User: How can a small protein grip a site where an exposed strand and nonpolar side chains lie among charged groups? The target is a protein-tyrosine-phosphatase from Archaeoglobi, and the binder is a 79-residue minibinder.

Target sequence: MKRVLFVCIHNTARSVMAEALFNAMAKSWKAESAGVEKAERVDETVKRLLAERGLKAKEKPRTVDEVNLDDFDLIVTVCEESSCVVLPTDKPVTRWHIENPAGKDEGTYRRVLAEIEERVKKLVGELEGGQSSSPL

Starting binder: QKLSPKYFISSKQALRIYKKNGNEEVAEEMKGKDFYAVARWEKENGEIVLVVDITEKSETYTLKIPYSKAPKQLKRLLQ

Structure prediction before any mutation:
């Protein structure tokens, strides 16, 4: 089973959204998420917006220092163009430039969620393209 | 004049940079503590400026290293 890691700064919003949406769409790949900086809890607005879609957010943020980057086949960073994540890995890294919704209104969270959904949909199609059923 | 991006570096990677560049006293201060590590590119000087903010002590440390000593993953982003 191939694995993708979504990384934002805190693992409280954007990477949590991406993980949940990816796993809801993907058939053969699996997503996880992490942050570069320590955080205590997943954003409550994110949990609620995902729940509106019948999706469950991860229980707790974690940092990239808590994962083995070599276990992933693809890494996707999710940050603003002015804020880049640097990871000590030679694995393929794709960079998504997406607004940080934290501390902003719910409309911003919904717009960010919709943008992440479109990117995840495209990514799943690229990673699993041409497959109409599990190859196993 | 645009500000350079902030380059967010993990705690383990930041600690390794401090140890490698002779700032072992600061590295010892960082161990076992929560901190944030952000780098910026000072192109005019050919230097990476790594700022570490140790939350518990309200202390900030700055390390300047030449581009040649920067992690390769950071160098790729500085093009």
């Amino acid at each position: 089973m191939k694995r993708v890691l979504f990384v934002c700064i805190h693992n409280t919003a954007r990477s949590v959204m991406a993980e949940a949406l990816f796993n809801a769409m993907a058939k053969s790949w699996k997503a996880e998420s992490a942050g570069v900086e320590k955080a205590e809890r997943v954003d409550e607005t994110v949990k609620r917006l995902l729940a509106e879609r019948g999706l469950k957010a991860k229980e707790k943020p974690r940092t990239v220092d808590e994962v083995n980057l070599d276990d992933f086949d693809l890494i996707v960073t999710v940050c603003e163009e002015s804020s880049c994540v640097v990871l000590p890995t030679d694995k393929p890294v794709t960079r998504w430039h997406i607004e940080n919704p934290a501390g902003k209104d719910e409309g911003t969270y919904r717009r960010v969620l919709a943008e992440i959904e479109e990117r995840v949909k495209k990514l799943v199609g690229e990673l699993e393209g041409g497959q109409s059923s599990s190859p196993l | 004049q645009k500000l350079s991006p902030k380059y967010f570096i993990s705690s383990k990677q930041a600690l390794r940079i401090y140890k490698k560049n002779g700032n072992e006293e600061v590295a010892e201060e960082m161990k076992g503590k929560d901190f944030y590590a952000v780098a910026r590119w000072e192109k005019e000087n050919g230097e990476i400026v790594l700022v570490v903010d140790i939350t518990e002590k309200s202390e900030t440390y700055t390390l300047k290293i030449p581009y040649s000593k920067a992690p390769k993953q950071l160098k790729r982003l500085l093009q």

Model: It has to satisfy backbone hydrogen bonds, cover nonpolar surface and compensate the charged groups for any water it displaces. All structures and binding effects here are inferred by computation, not measured. Each design is compared with the reference, meaning the best so far, which begins as the starting binder.

User: What do S10H and K72N do together?

Model: The design scores far below the reference. Binder loop residue S10 normally hydrogen-bonds to target D65, while K72 in the binder's third helix forms a salt bridge with target D90. The variant has no reliable modelled placement, so neither change can be singled out.

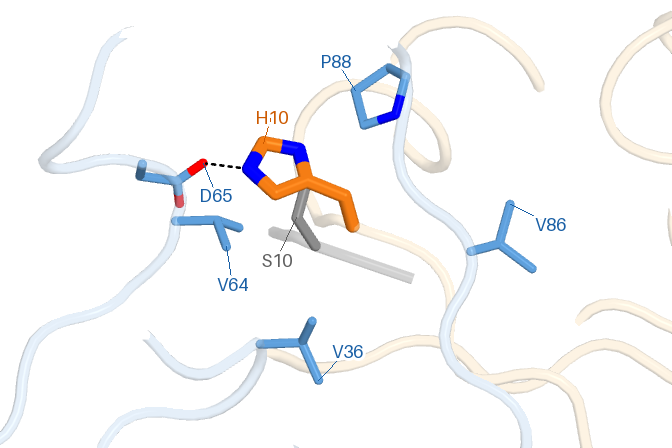
S10H with the old side chain in gray, the new one in orange, and target V36, V64, D65, V86 and P88 in blue. Dashes in these pictures mark polar contacts in a single prediction; the text follows the consensus of the predictions, so the two can differ.

User: What about Q73I in the third helix?

Model: Predicted affinity falls sharply. Glutamine rests against target L87 and P88 and hydrogen-bonds to the backbone of target T89. Isoleucine's side chain cannot make that bond, a plausible cause, although the new complex is too uncertain to inspect.

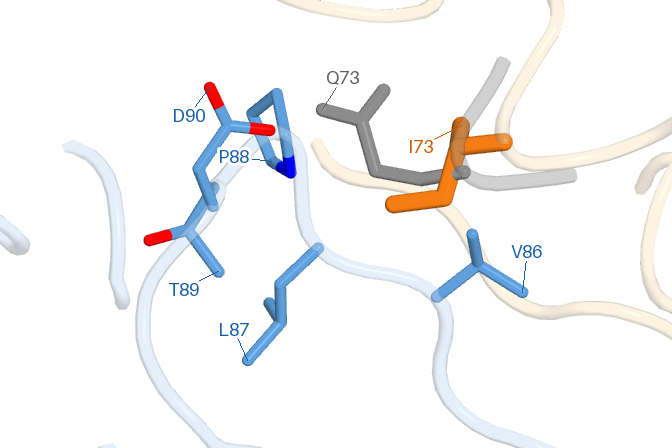
Q73I beside target residues V86 through D90.

User: And L77E, further along that helix?

Model: It is computed to be favorable, and this design becomes the reference. Leucine merely lies against target R95, whereas glutamate forms a salt bridge with it and also contacts target V86. Charge pairing seems to outweigh the losses elsewhere: binder K6's backbone bond to target S82, binder I9's contact with target V86, and binder Q73's with target L87.

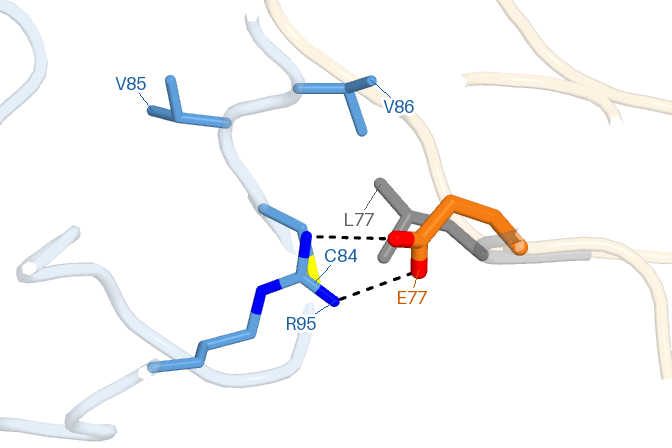
L77E with target C84, V85, V86 and R95.

User: With E77 in place, how do Y36T and S58G fare?

Model: Predicted affinity rises, and both carry into the reference. On the binder's second strand, tyrosine leans on target E37; threonine keeps that contact and adds a hydrogen bond. Binder loop position 58 has no lasting target contact as either residue. The new bond is a reasonable explanation, but the two changes are not separated.

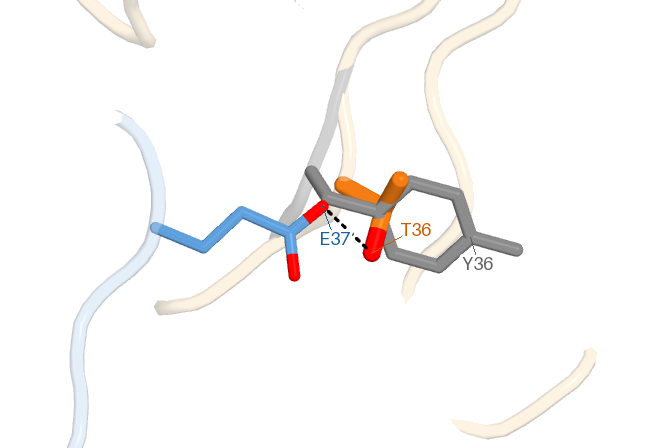
Y36T next to target E37.

User: What does P5Q do?

Model: It scores about level with the reference, so proline stays. In the loop before the binder's first strand, proline touches target S82. Glutamine contacts target S82 and C84 and hydrogen-bonds to the backbone of target E81 and S82. These bonds may only repay the cost of shedding water and ordering a flexible residue.

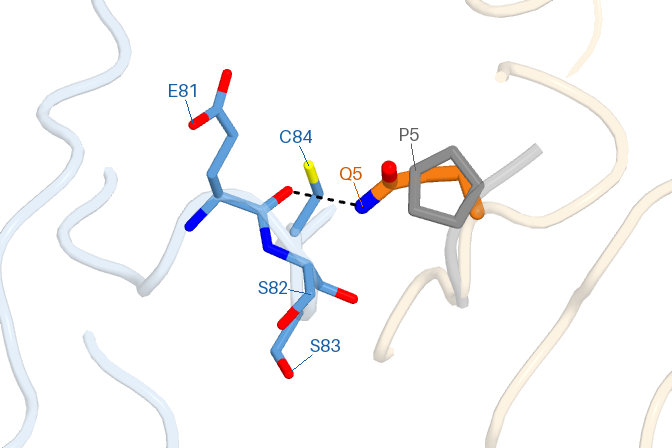
P5Q alongside target E81, S82, S83 and C84.

User: How about F8V with S10E?

Model: The pair is expected to reduce affinity greatly. Binder F8, on the first strand, pairs its backbone with target C84 and V86 and sits against target I9, E37 and S83. Valine offers less surface, while glutamate replaces binder S10's hydroxyl with a negative charge near target D65. Either could hurt, and no dependable bound structure emerges to distinguish them.

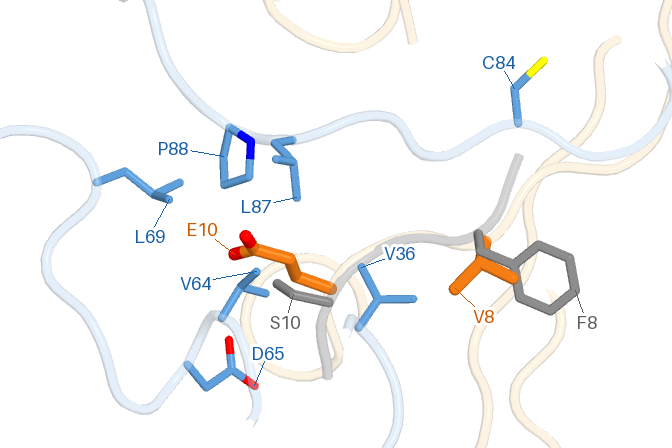
F8V and S10E overlaid on the reference pose, with target residues including V36, D65, C84 and P88.

User: What happens with S11Y and K12H, at the start of the first helix?

Model: Predicted affinity is essentially unchanged, and the reference stands. Both positions keep their backbone hydrogen bonds to target D65. Tyrosine adds contact with target E37 and a bond to the backbone of target K38, and histidine adds a side-chain bond to D65. Binder S10 loses its own bond to D65, however, which may cancel the gains.

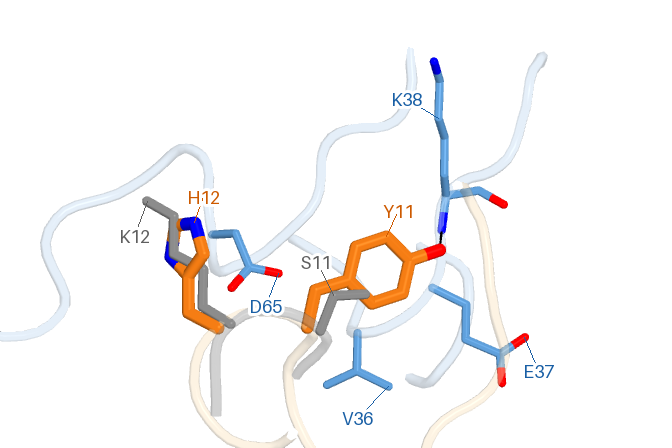
S11Y and K12H near target V36, E37, K38 and D65.

User: And D34A together with L74P?

Model: This design is far inferior by the score. In the reference, binder loop residue D34 touches target K38, and binder L74 covers target V86. Alanine shortens the first side chain, while proline removes the leucine and may distort the third helix. With the binding geometry unresolved, the blame cannot be divided.

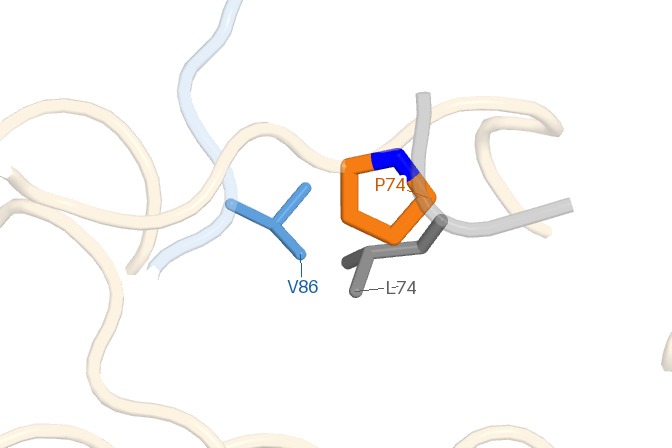
L74P superimposed on the reference pose beside target V86.

User: What comes of S11W and A37F?

Model: They are computed to be strongly unfavorable. Tryptophan keeps serine's backbone bond to target D65 and adds nothing. On the binder's second strand, alanine has no stable target contact, and phenylalanine only grazes target E37. Binder K6 regains its backbone bond to target S82, while binder D34 leaves target K38. These shifts hardly explain so large a drop; the added bulk may strain the binder's fold.

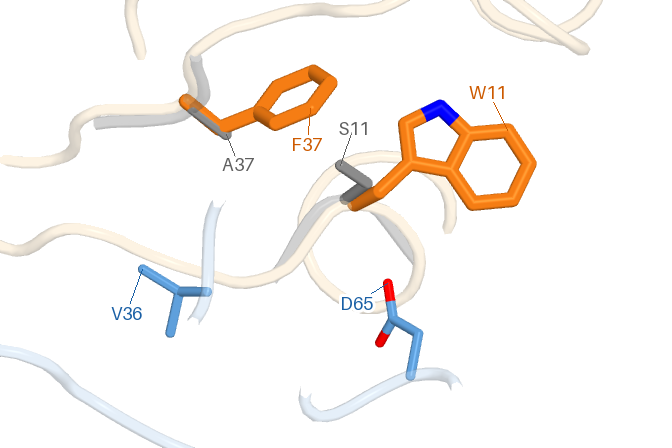
S11W and A37F with target V36 and D65.

User: How does Y7F, on the first strand, compare?

Model: It scores below the reference. Tyrosine lies across target C84 and V86, but phenylalanine retains only V86. Binder K6 loses its backbone bond to target C84, binder Q73 trades its bond to target T89 for one to D90, and binder F8 gains contact with target V85. The hydroxyl has no bond of its own to the target, so it may help seat the strand indirectly.

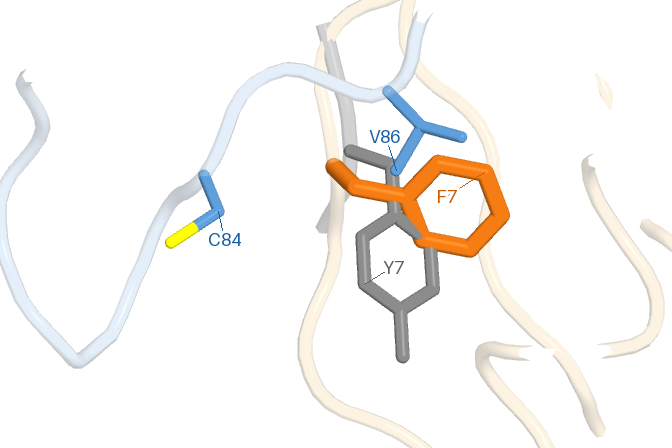
Y7F beside target C84 and V86.

User: What is the effect of R76K?

Model: It is computed to be roughly neutral, and arginine is kept. Arginine reaches from the third helix to form a salt bridge with target D90, whereas lysine makes no persistent contact. The bridge appears dispensable, perhaps because binder K72 also pairs with D90.

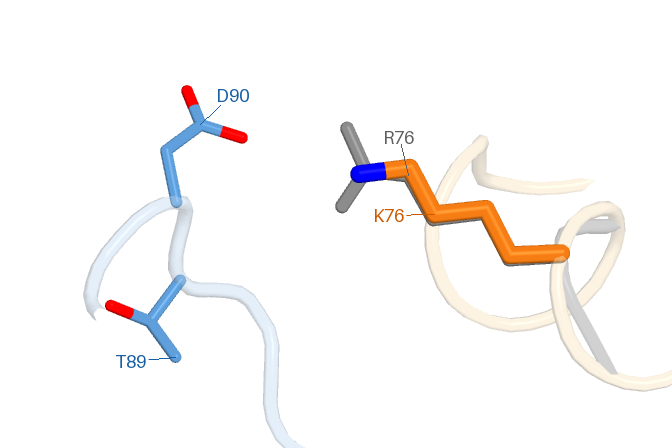
R76K near target T89 and D90.

User: What about F8Y?

Model: Predicted affinity holds about steady, leaving F8 in the reference. Tyrosine preserves the backbone pairing and the contacts with target I9, E37 and S83, and also reaches target V36. The shared aromatic ring probably does the useful packing.

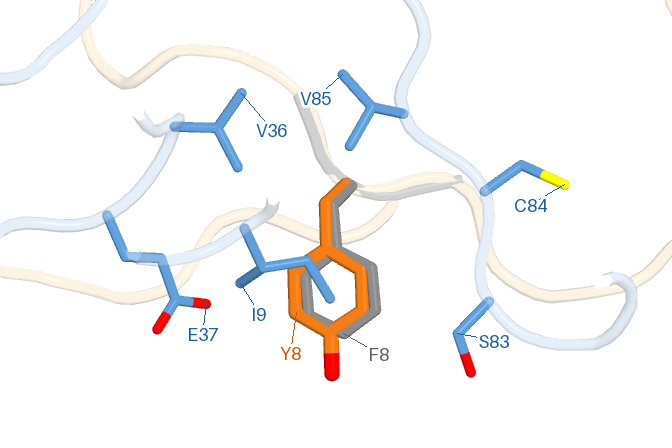
F8Y among target I9, V36, E37, S83, C84 and V85.

User: How do A37E and E77D perform together?

Model: They score well below the reference, a large drop. Aspartate keeps the salt bridge to target R95 but, being a carbon shorter, loses target V86. The glutamate replacing binder A37 only brushes target V36 and E37, bringing like charges close. Also gone are binder S10's bond to target D65, binder T36's bond to target E37, and binder D34's contact with target K38. Either change could drive this wider loosening.

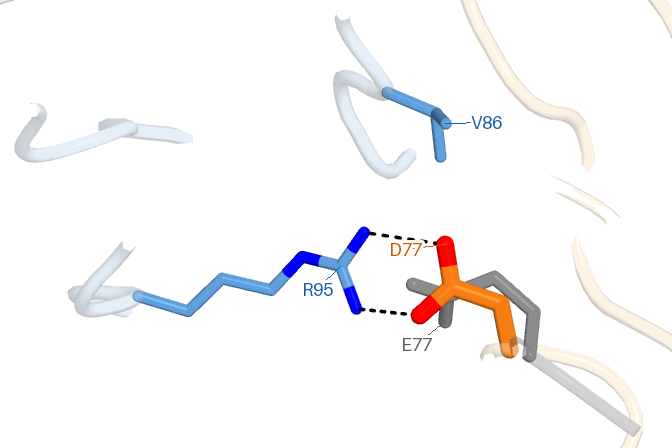
E77D with target V86 and R95.

User: And K6R, on the first strand?

Model: No appreciable change in affinity is expected, so lysine remains. Arginine hydrogen-bonds to target S83 where lysine simply rests against it, and both pair their backbone with target C84. That main-chain bond may matter more than the choice between these side chains.

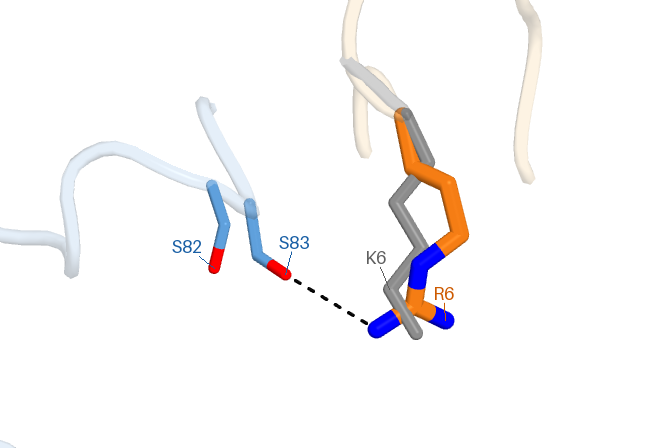
K6R next to target S82 and S83.

User: What does S10H do alone?

Model: Predicted affinity falls steeply. Histidine still hydrogen-bonds to target D65 and presses against target V64, D65 and P88, but binder S11 and K12 lose their backbone bonds to D65. The larger ring probably keeps the aspartate from capping the start of the first helix. This change could by itself account for the earlier result with K72N, whose own effect remains unknown.

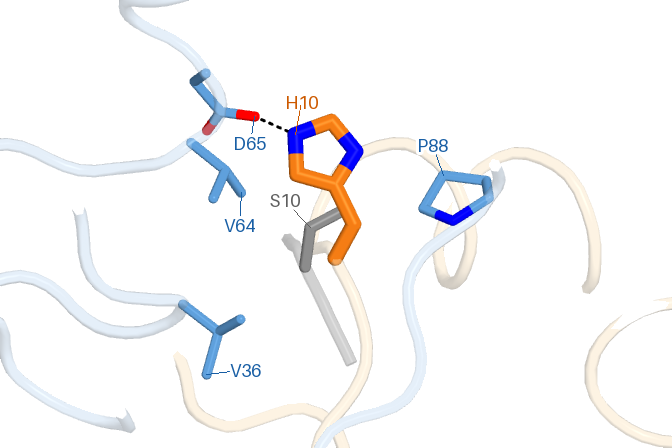
S10H amid target V36, V64, D65 and P88.

User: How does Q73G fare?

Model: It is inferior by the score. Glutamine contacts target P88 and T89 and bonds to the T89 backbone, while glycine only skims target V86. Binder R76 picks up a bond to that backbone, apparently without making up the loss. Together with Q73I, this suggests the target loop suits a side chain with both reach and a polar tip.

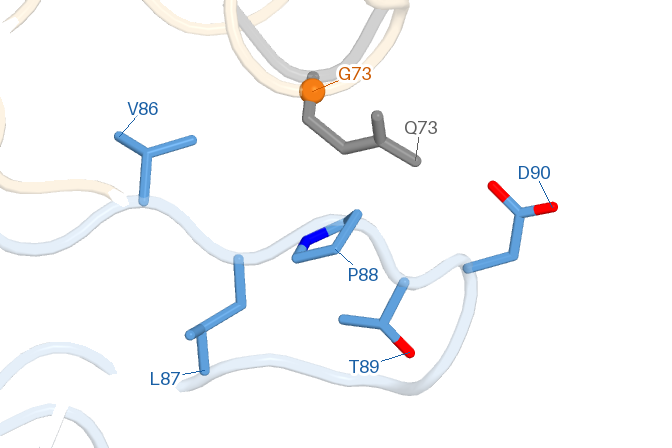
Q73G beside target residues V86 through D90.

User: What about K12R?

Model: The design scores on a par with the reference and does not replace it. Arginine keeps lysine's packing and backbone bond to target D65 and adds a bond to that residue's main chain, while binder Q73 stops packing against target T89. As with histidine here, the conserved backbone bond seems to count for more than extra side-chain bonds.

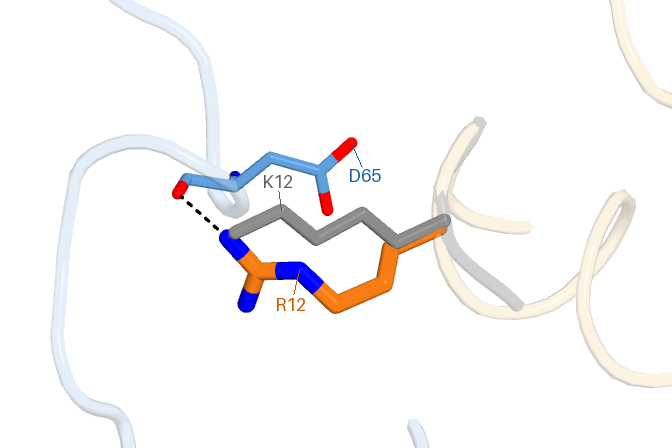
K12R with target D65.

User: Which design is best overall?

Model: The one carrying L77E, Y36T and S58G, which scores far above the start and has a confidently predicted interface.

Its sequence: QKLSPKYFISSKQALRIYKKNGNEEVAEEMKGKDFTAVARWEKENGEIVLVVDITEKGETYTLKIPYSKAPKQLKRELQ

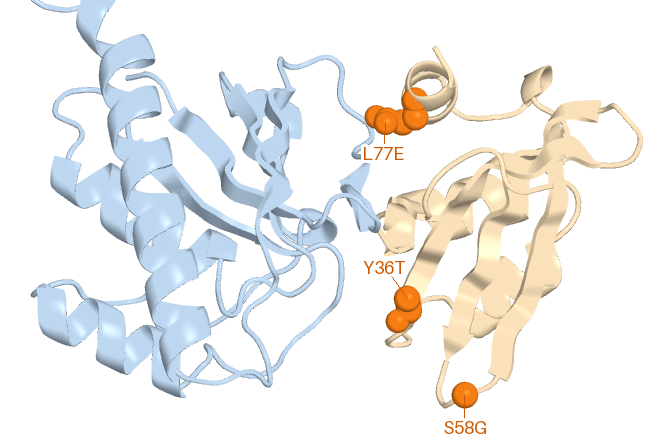
The whole final complex, with the target in pale blue, the binder in pale orange, and side chains differing from the start as orange spheres.

User: So what does this target want from a binder?

Model: The predictions favor a strand that pairs with target C84 and V86 through the backbone of binder positions 6 and 8, with tyrosine at 7 and phenylalanine or tyrosine at 8. They favor a small hydrogen-bonding serine at binder position 10, leaving target D65 room to meet the backbone of binder residues 11 and 12, whose side chains have some latitude.

On the binder's third helix, the preferred arrangement has Q73 bonding to the backbone of target T89, L74 covering target V86, and E77 reaching both target V86 and R95. Binder T36 offers a hydroxyl to target E37, though its computed benefit is seen only alongside S58G.

The predictions argue against histidine at binder position 10, phenylalanine at 7, and isoleucine or glycine at 73. Paired changes cast less certain doubt on valine at 8, glutamate at 10, bulk or negative charge at 37, proline at 74 and aspartate at 77. Extra hydrogen bonds around the rim bring little predicted gain, so preserving the backbone pairing and the fit around target D65 comes first.